Tuning a minibinder against a Salinicoccus acetyltransferase

The starting design is a helical minibinder of 66 residues that lays its first helix against a GNAT family acetyltransferase from Salinicoccus.

Target sequence: MSFEIRTAGVSDAEDISRVQVDSWRTTYKGIVSDDYLSALDYRKRQEVWESVVTQNNTFLLIDEEGSTVGFAVGGPERSEEHIGYDGELYAIYLYEAVQGTGGGRRLFDAVVADLIERGFESMIIIALEDNDACGFYEKMGGRVIAKEETDIGGDRLTELVFGWKDIKNI

Starting design: SEKSRAIMLVLIMVVTYMDRDKMIRYIRRLYEKVSREDLEYLYDYFSKKDSFKDPAEIAEEVLEER

Along that helix, binder L11, I12 and V15 cover a hydrophobic patch formed by target V48, W49, V52 and Y90. The following loop sets binder M18 among target W24, Y28, Y36 and I152, while the second helix offers positive charges to target E81, E148 and E159.

All structures and outcomes here are computed rather than measured, with each effect judged from a predicted interface. Every step makes its replacements in the current lead, the best design so far.

1. Is the V15I variant predicted to be a stronger binder than the starting design? No, it is about equivalent. Binder V15 rests against target V48 and W49 and hydrogen bonds through its backbone to target Q20 and R45. Isoleucine keeps all of this and extends the packing to target R45 and V52. The site seems to have room for the extra carbon without rewarding it, and valine stays.

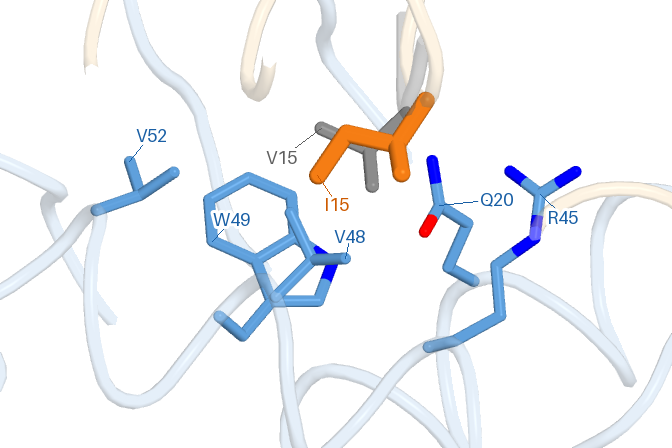
V15I beside target Q20, R45, V48, W49 and V52, with the old side chain gray, the new one orange and the target's residues blue. Here and below, any dashes link polar atoms that lie close in one sampled model; the description keeps to bonds found in a majority of the models.

2. Where does D19F/K22R fall in the prediction: stronger binder, weaker binder or no change? Weaker, by a wide margin. Binder D19 hydrogen bonds to target T150 and the backbone of target D151, while binder K22 forms salt bridges with target E148 and E159. The variant cannot be placed reliably on the target. Phenylalanine cannot make aspartate's hydrogen bonds, and arginine keeps the charge in a bulkier form, so either could contribute. Both are discarded.

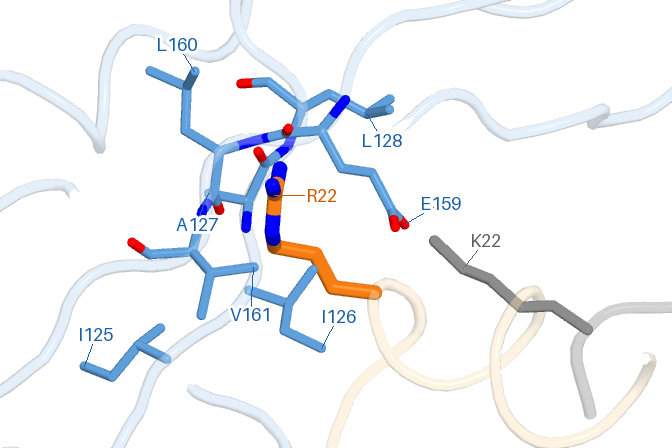
K22R, with the variant overlaid on the earlier design's pose, near target I125, L128, E159 and V161.

3. Does R29L/Y45Q leave the target more firmly bound in the model? Yes, far more firmly, and this variant becomes the current lead. Binder R29 gives up a salt bridge to target E81 and a hydrogen bond to the backbone of target S79, and binder Y45 gives up its hold on target K44. Neither new residue makes a lasting contact.

The binder shifts, however. Its R5 meets target P76 and its M8 reaches target N56 and P76, while its F46, K48 and P55 lose contacts with target V48, K44 and E47, respectively. The gain may come from a better seating of the first helix, but it cannot be assigned to either replacement alone.

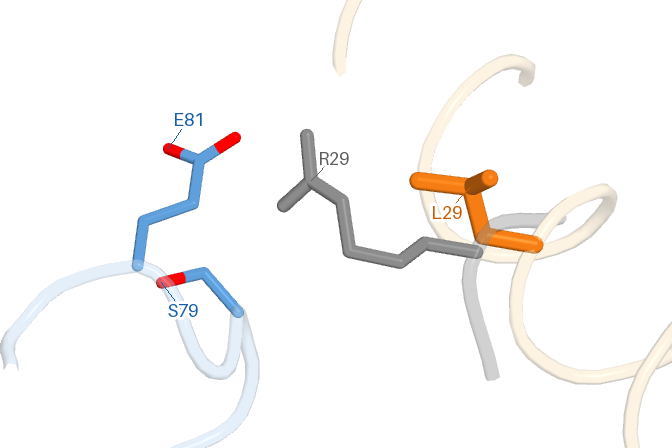
R29L beside target S79 and E81.

4. After L11F, is the binder expected to hold the target more or less avidly? Much less avidly, it seems. In the current lead, binder L11 fits against V48, S51 and V52 on a target helix. With phenylalanine, the model finds no convincing arrangement of the complex. A rigid ring is probably the wrong shape for this meeting of helices, even though it is hydrophobic. Leucine remains.

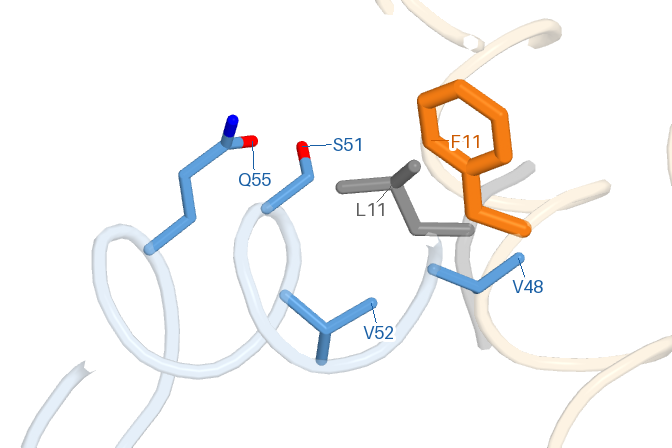
L11F facing target V48, S51, V52 and Q55.

5. Is M18E/Y26N modelled as a stronger binder than the current lead? No, the two are roughly level, so the lead is unchanged. Binder M18 touches target W24, Y28, Y36 and I152, of which glutamate retains W24 and I152. On the binder's second helix, asparagine keeps Y26's contact with target S79 but loses the packing and hydrogen bond to target E81. New contacts, from binder L9 to target P76 and binder S51 to target E47, may offset the losses.

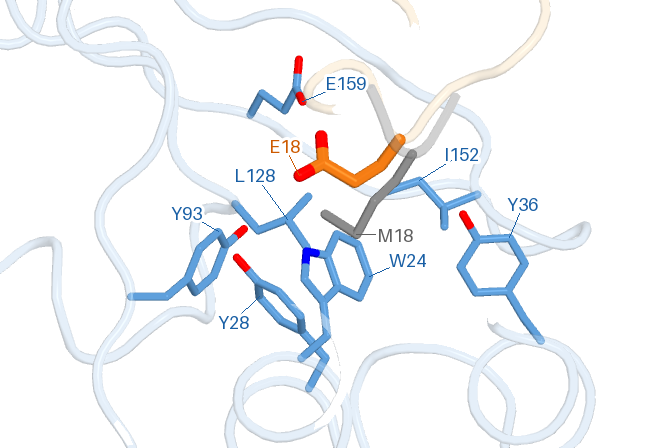
M18E among target W24, Y28, Y36, I152 and E159.

6. Should M18E alone be sorted as stronger, weaker or unchanged in predicted binding? Essentially unchanged. Glutamate again lies against target W24 and I152, and its backbone now hydrogen bonds to target Y36. Its methylene groups plausibly stand in for part of methionine's nonpolar chain, which would explain how a charge is tolerated in this aromatic cluster. Comparison with step 5 suggests that Y26N costs little. Methionine is kept.

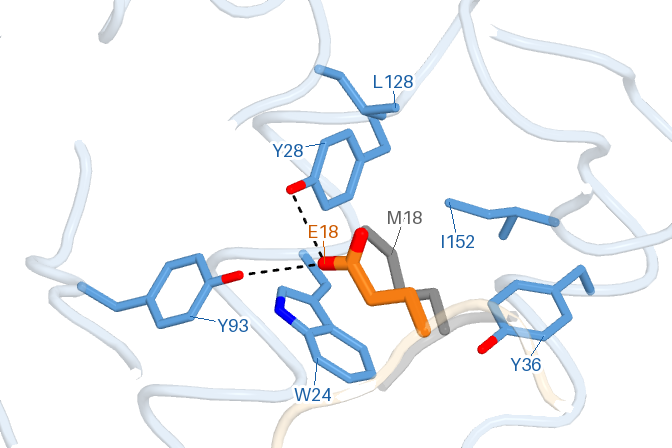
M18E with target W24, Y28, Y36, Y93, L128 and I152.

7. Would L9P/V15I be expected to grip the target more firmly than the current lead does? No, far less firmly, and the pair is dropped. Binder L9 only grazes target P76, R78 and Y90, while binder V15 sits on target V48 and W49. No dependable bound structure emerges for the variant. Since V15I is harmless in the starting design, suspicion falls on proline, which lacks a backbone amide hydrogen and probably distorts the main binding helix.

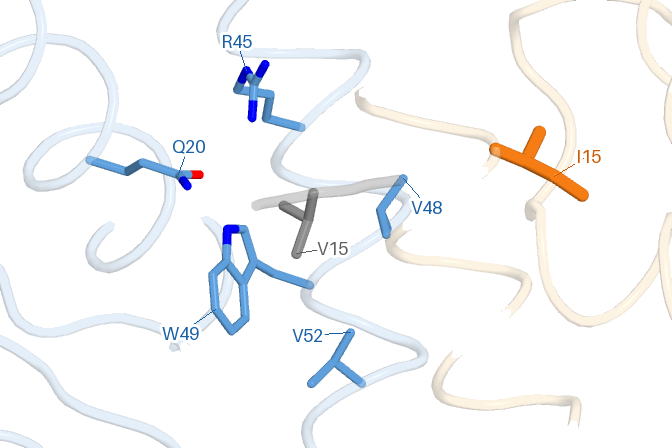
V15I, superimposed on the earlier design's pose, with target Q20, R45, V48, W49 and V52.

8. Does D50Y make the modelled binding more or less avid? Much less avid. Binder D50, in the loop after the third helix, forms a salt bridge with target K44, and the tyrosine variant has no well-defined placement. Losing the charge pair is a plausible cause, although a large ring might also disturb the loop itself. Aspartate stays.

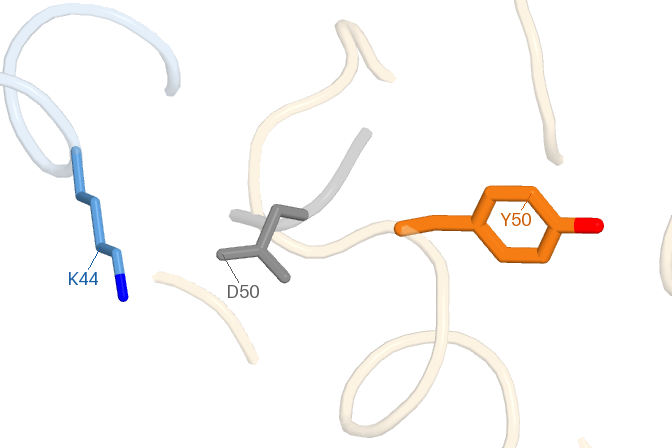
D50Y near target K44, with the variant set onto the earlier design's pose.

9. Is the K33Y variant a stronger binder by prediction? No, it is far weaker and is set aside. Binder K33 reaches from the second helix to pair with target E80, in an acidic loop. Tyrosine cannot supply that positive charge, which may explain the decline, though the variant's position is too uncertain to show what the ring does instead.

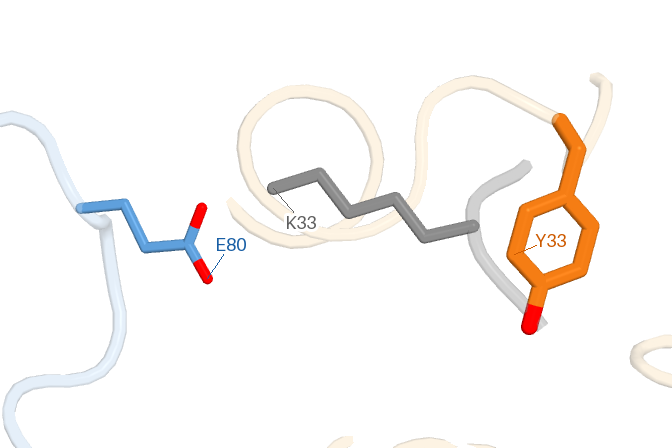
K33Y near target E80, overlaid on the earlier design's pose.

10. Which describes the computed binding of V15L: stronger, weaker or no change? Much weaker, so valine remains. Leucine keeps the backbone hydrogen bonds to target Q20 and R45 and touches target R45, V48, W49 and V52, just as isoleucine does in step 1. Those contacts therefore do not explain the difference. Here the whole binder moves: its R5 and M8 leave target P76, its I12 leaves target R78, and its L30 meets target E80. Leucine branches farther from the backbone than valine or isoleucine and may nudge the helix out of place.

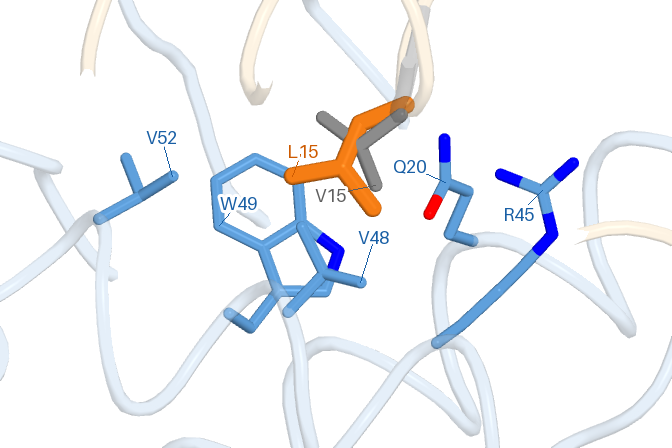
V15L beside target Q20, R45, V48, W49 and V52.

11. Might Y17H leave the target more firmly held in the model? No, far less firmly. Binder Y17, just past the first helix, lies against target R78, and the histidine variant finds no trustworthy docking position. A broad, electron-rich ring is a good partner for arginine, and the smaller, more polar imidazole is probably a poor substitute. Tyrosine is retained.

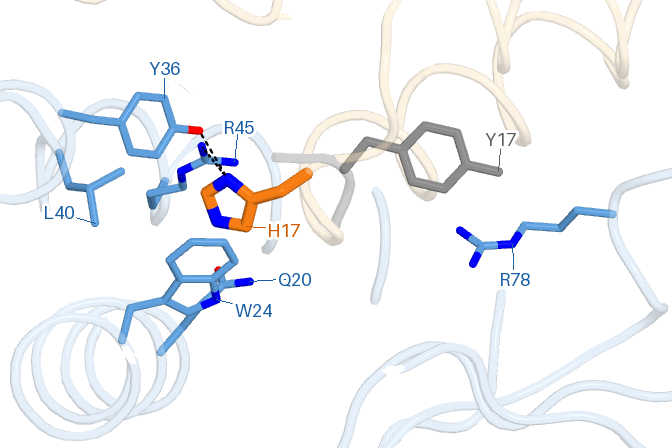
Y17H with target Q20, W24, Y36, R45 and R78.

12. With Y17E/M18I, is binding predicted to be more or less avid? Far less avid, and neither replacement is kept. The pair alters both the binder ring next to target R78 and the methionine among target W24, Y28, Y36 and I152, leaving no reliable structure to inspect. Glutamate could in principle pair with arginine, yet this result and step 11 both fit a need for tyrosine's ring. Isoleucine is not tested alone, so its share is unknown.

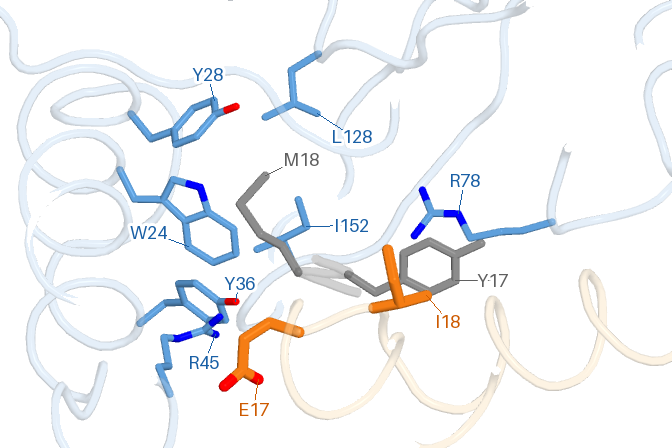
Y17E/M18I, placed on the earlier design's pose, with target W24, Y28, Y36, R78 and I152.

13. Is M8F predicted to bind more strongly than the current lead? Yes, more strongly, and it takes over as the lead. Binder M8, on the first helix, contacts target Q55, N56 and P76. Phenylalanine keeps target Q55 and N56 and trades P76 for V52 and Y90, while binder I12 exchanges target V52 for W49. The ring appears to extend the binder's cover of the hydrophobic patch, with target Y90 as an aromatic partner.

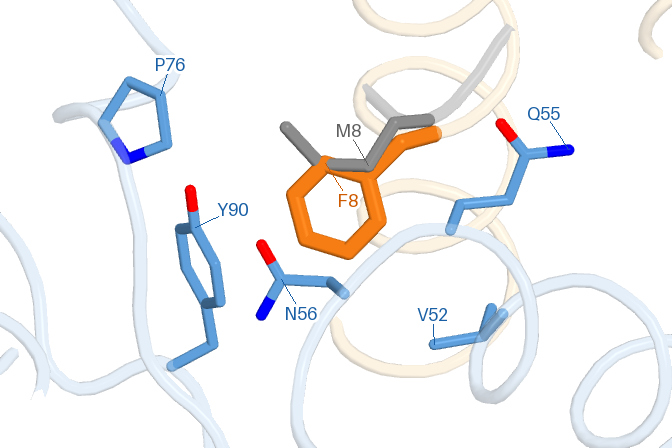
M8F among target V52, Q55, N56, P76 and Y90.

14. Does the model class S51V as a stronger binder, a weaker one or no different? A much weaker one, so serine stays. Binder S51 sits in a loop, where it touches and hydrogen bonds to target E47. The valine variant has no clear binding mode. Swapping a small hydroxyl for a branched, nonpolar group removes the side chain's hydrogen-bond donor and may also strain the loop.

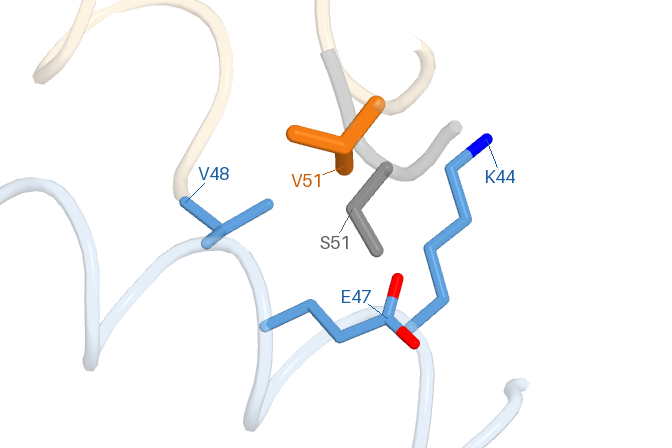
Binder S51V near target K44, E47 and V48.

15. Is the target expected to be held more firmly after M18E/Y26H? No, about as firmly, and the current lead stands. At binder position 18, glutamate loses packing against target Y28, V32 and Y36 but adds a side-chain hydrogen bond to Y36 and a salt bridge with target R45. Histidine preserves binder Y26's contact with target S79 and its hydrogen bond to target E81. The polar gains may roughly balance the lost packing.

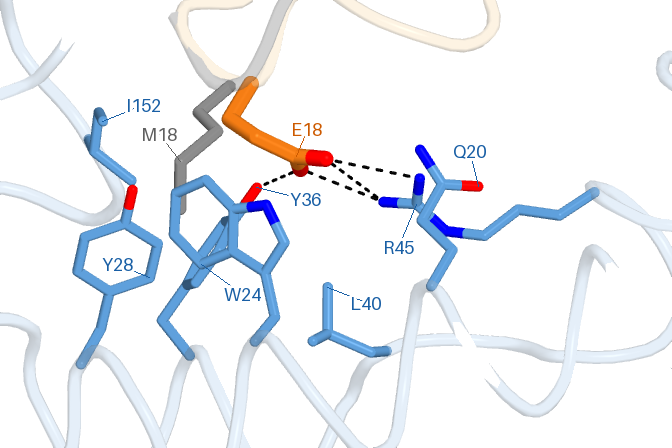
M18E with target W24, Y28, Y36, R45 and I152.

16. After I7L, does the binder engage the target more or less avidly? Apparently neither, as predicted binding looks unchanged. Binder I7 only brushes target S51 and Q55. Leucine settles against target Q55, while binder S51 loses its packing against target E47. Position 7 seems too peripheral for this change of shape to matter, and isoleucine is kept.

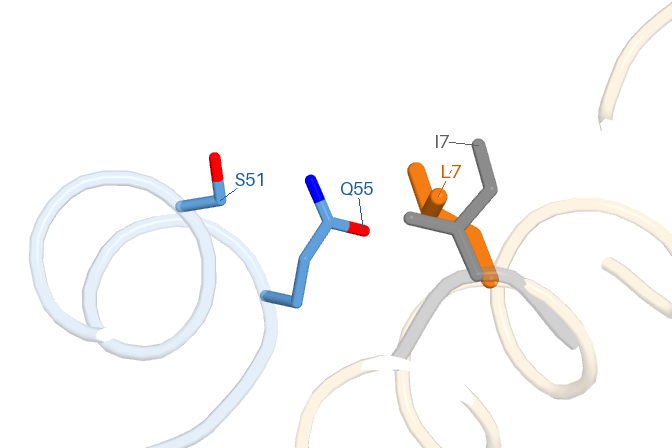
I7L beside target S51 and Q55.

17. Is L11I/L29K computed to be a stronger binder than the current lead? No, far weaker, and it is not adopted. Binder L11 rests on target V48, whereas binder L29 has no consistent partner. The model cannot settle on a placement for the variant. Together with step 4, this suggests that position 11 needs leucine's particular shape, but the lysine could also be responsible.

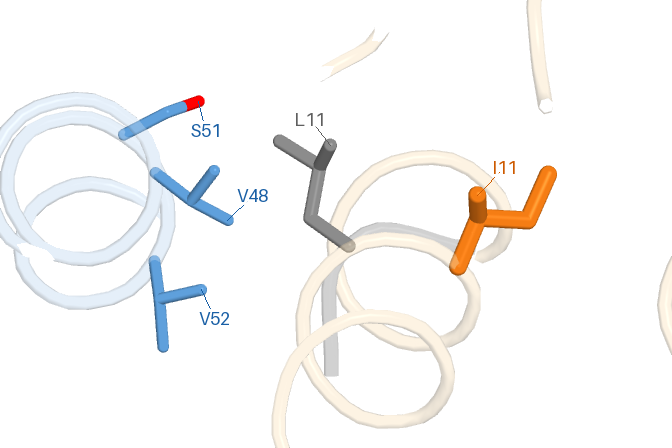
L11I, superimposed on the earlier design's pose, facing target V48, S51 and V52.

The best design overall is the lead from step 13, which carries M8F/R29L/Y45Q. Its interface is modelled with confidence, and it is predicted to bind far better than the starting design.

Final design: SEKSRAIFLVLIMVVTYMDRDKMIRYIRLLYEKVSREDLEYLYDQFSKKDSFKDPAEIAEEVLEER

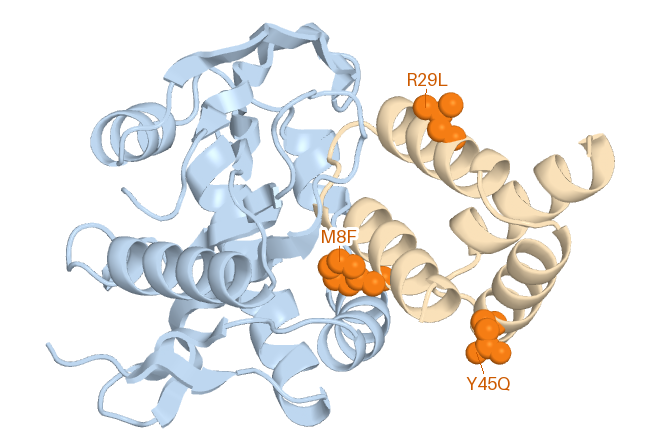
The whole final complex, with the target pale blue, the binder pale orange and the side chains from M8F/R29L/Y45Q as orange spheres.

For this target, the predictions favor an unbroken first helix fitted to the hydrophobic patch of target V48, W49, V52 and Y90. On the binder, that means phenylalanine at 8, leucine at 11 and valine or perhaps isoleucine at 15, alongside the untested I12. They also favor tyrosine at 17 against target R78, and binder L29 and Q45 as a pair, although neither holds the target directly.

Around this core, the predictions favor keeping the polar partners: binder D19 with target T150 and D151, binder K22 with target E148 and E159, binder K33 with target E80, and binder D50 and S51 near target K44 and E47. Binder positions 7, 18 and 26 are more forgiving, accepting leucine at 7, glutamate at 18 and, alongside that glutamate, asparagine or histidine at 26. The changes to avoid are proline in the first helix, phenylalanine at 11, leucine at 15, loss of the tyrosine at 17, and aromatic or nonpolar side chains in place of those polar partners.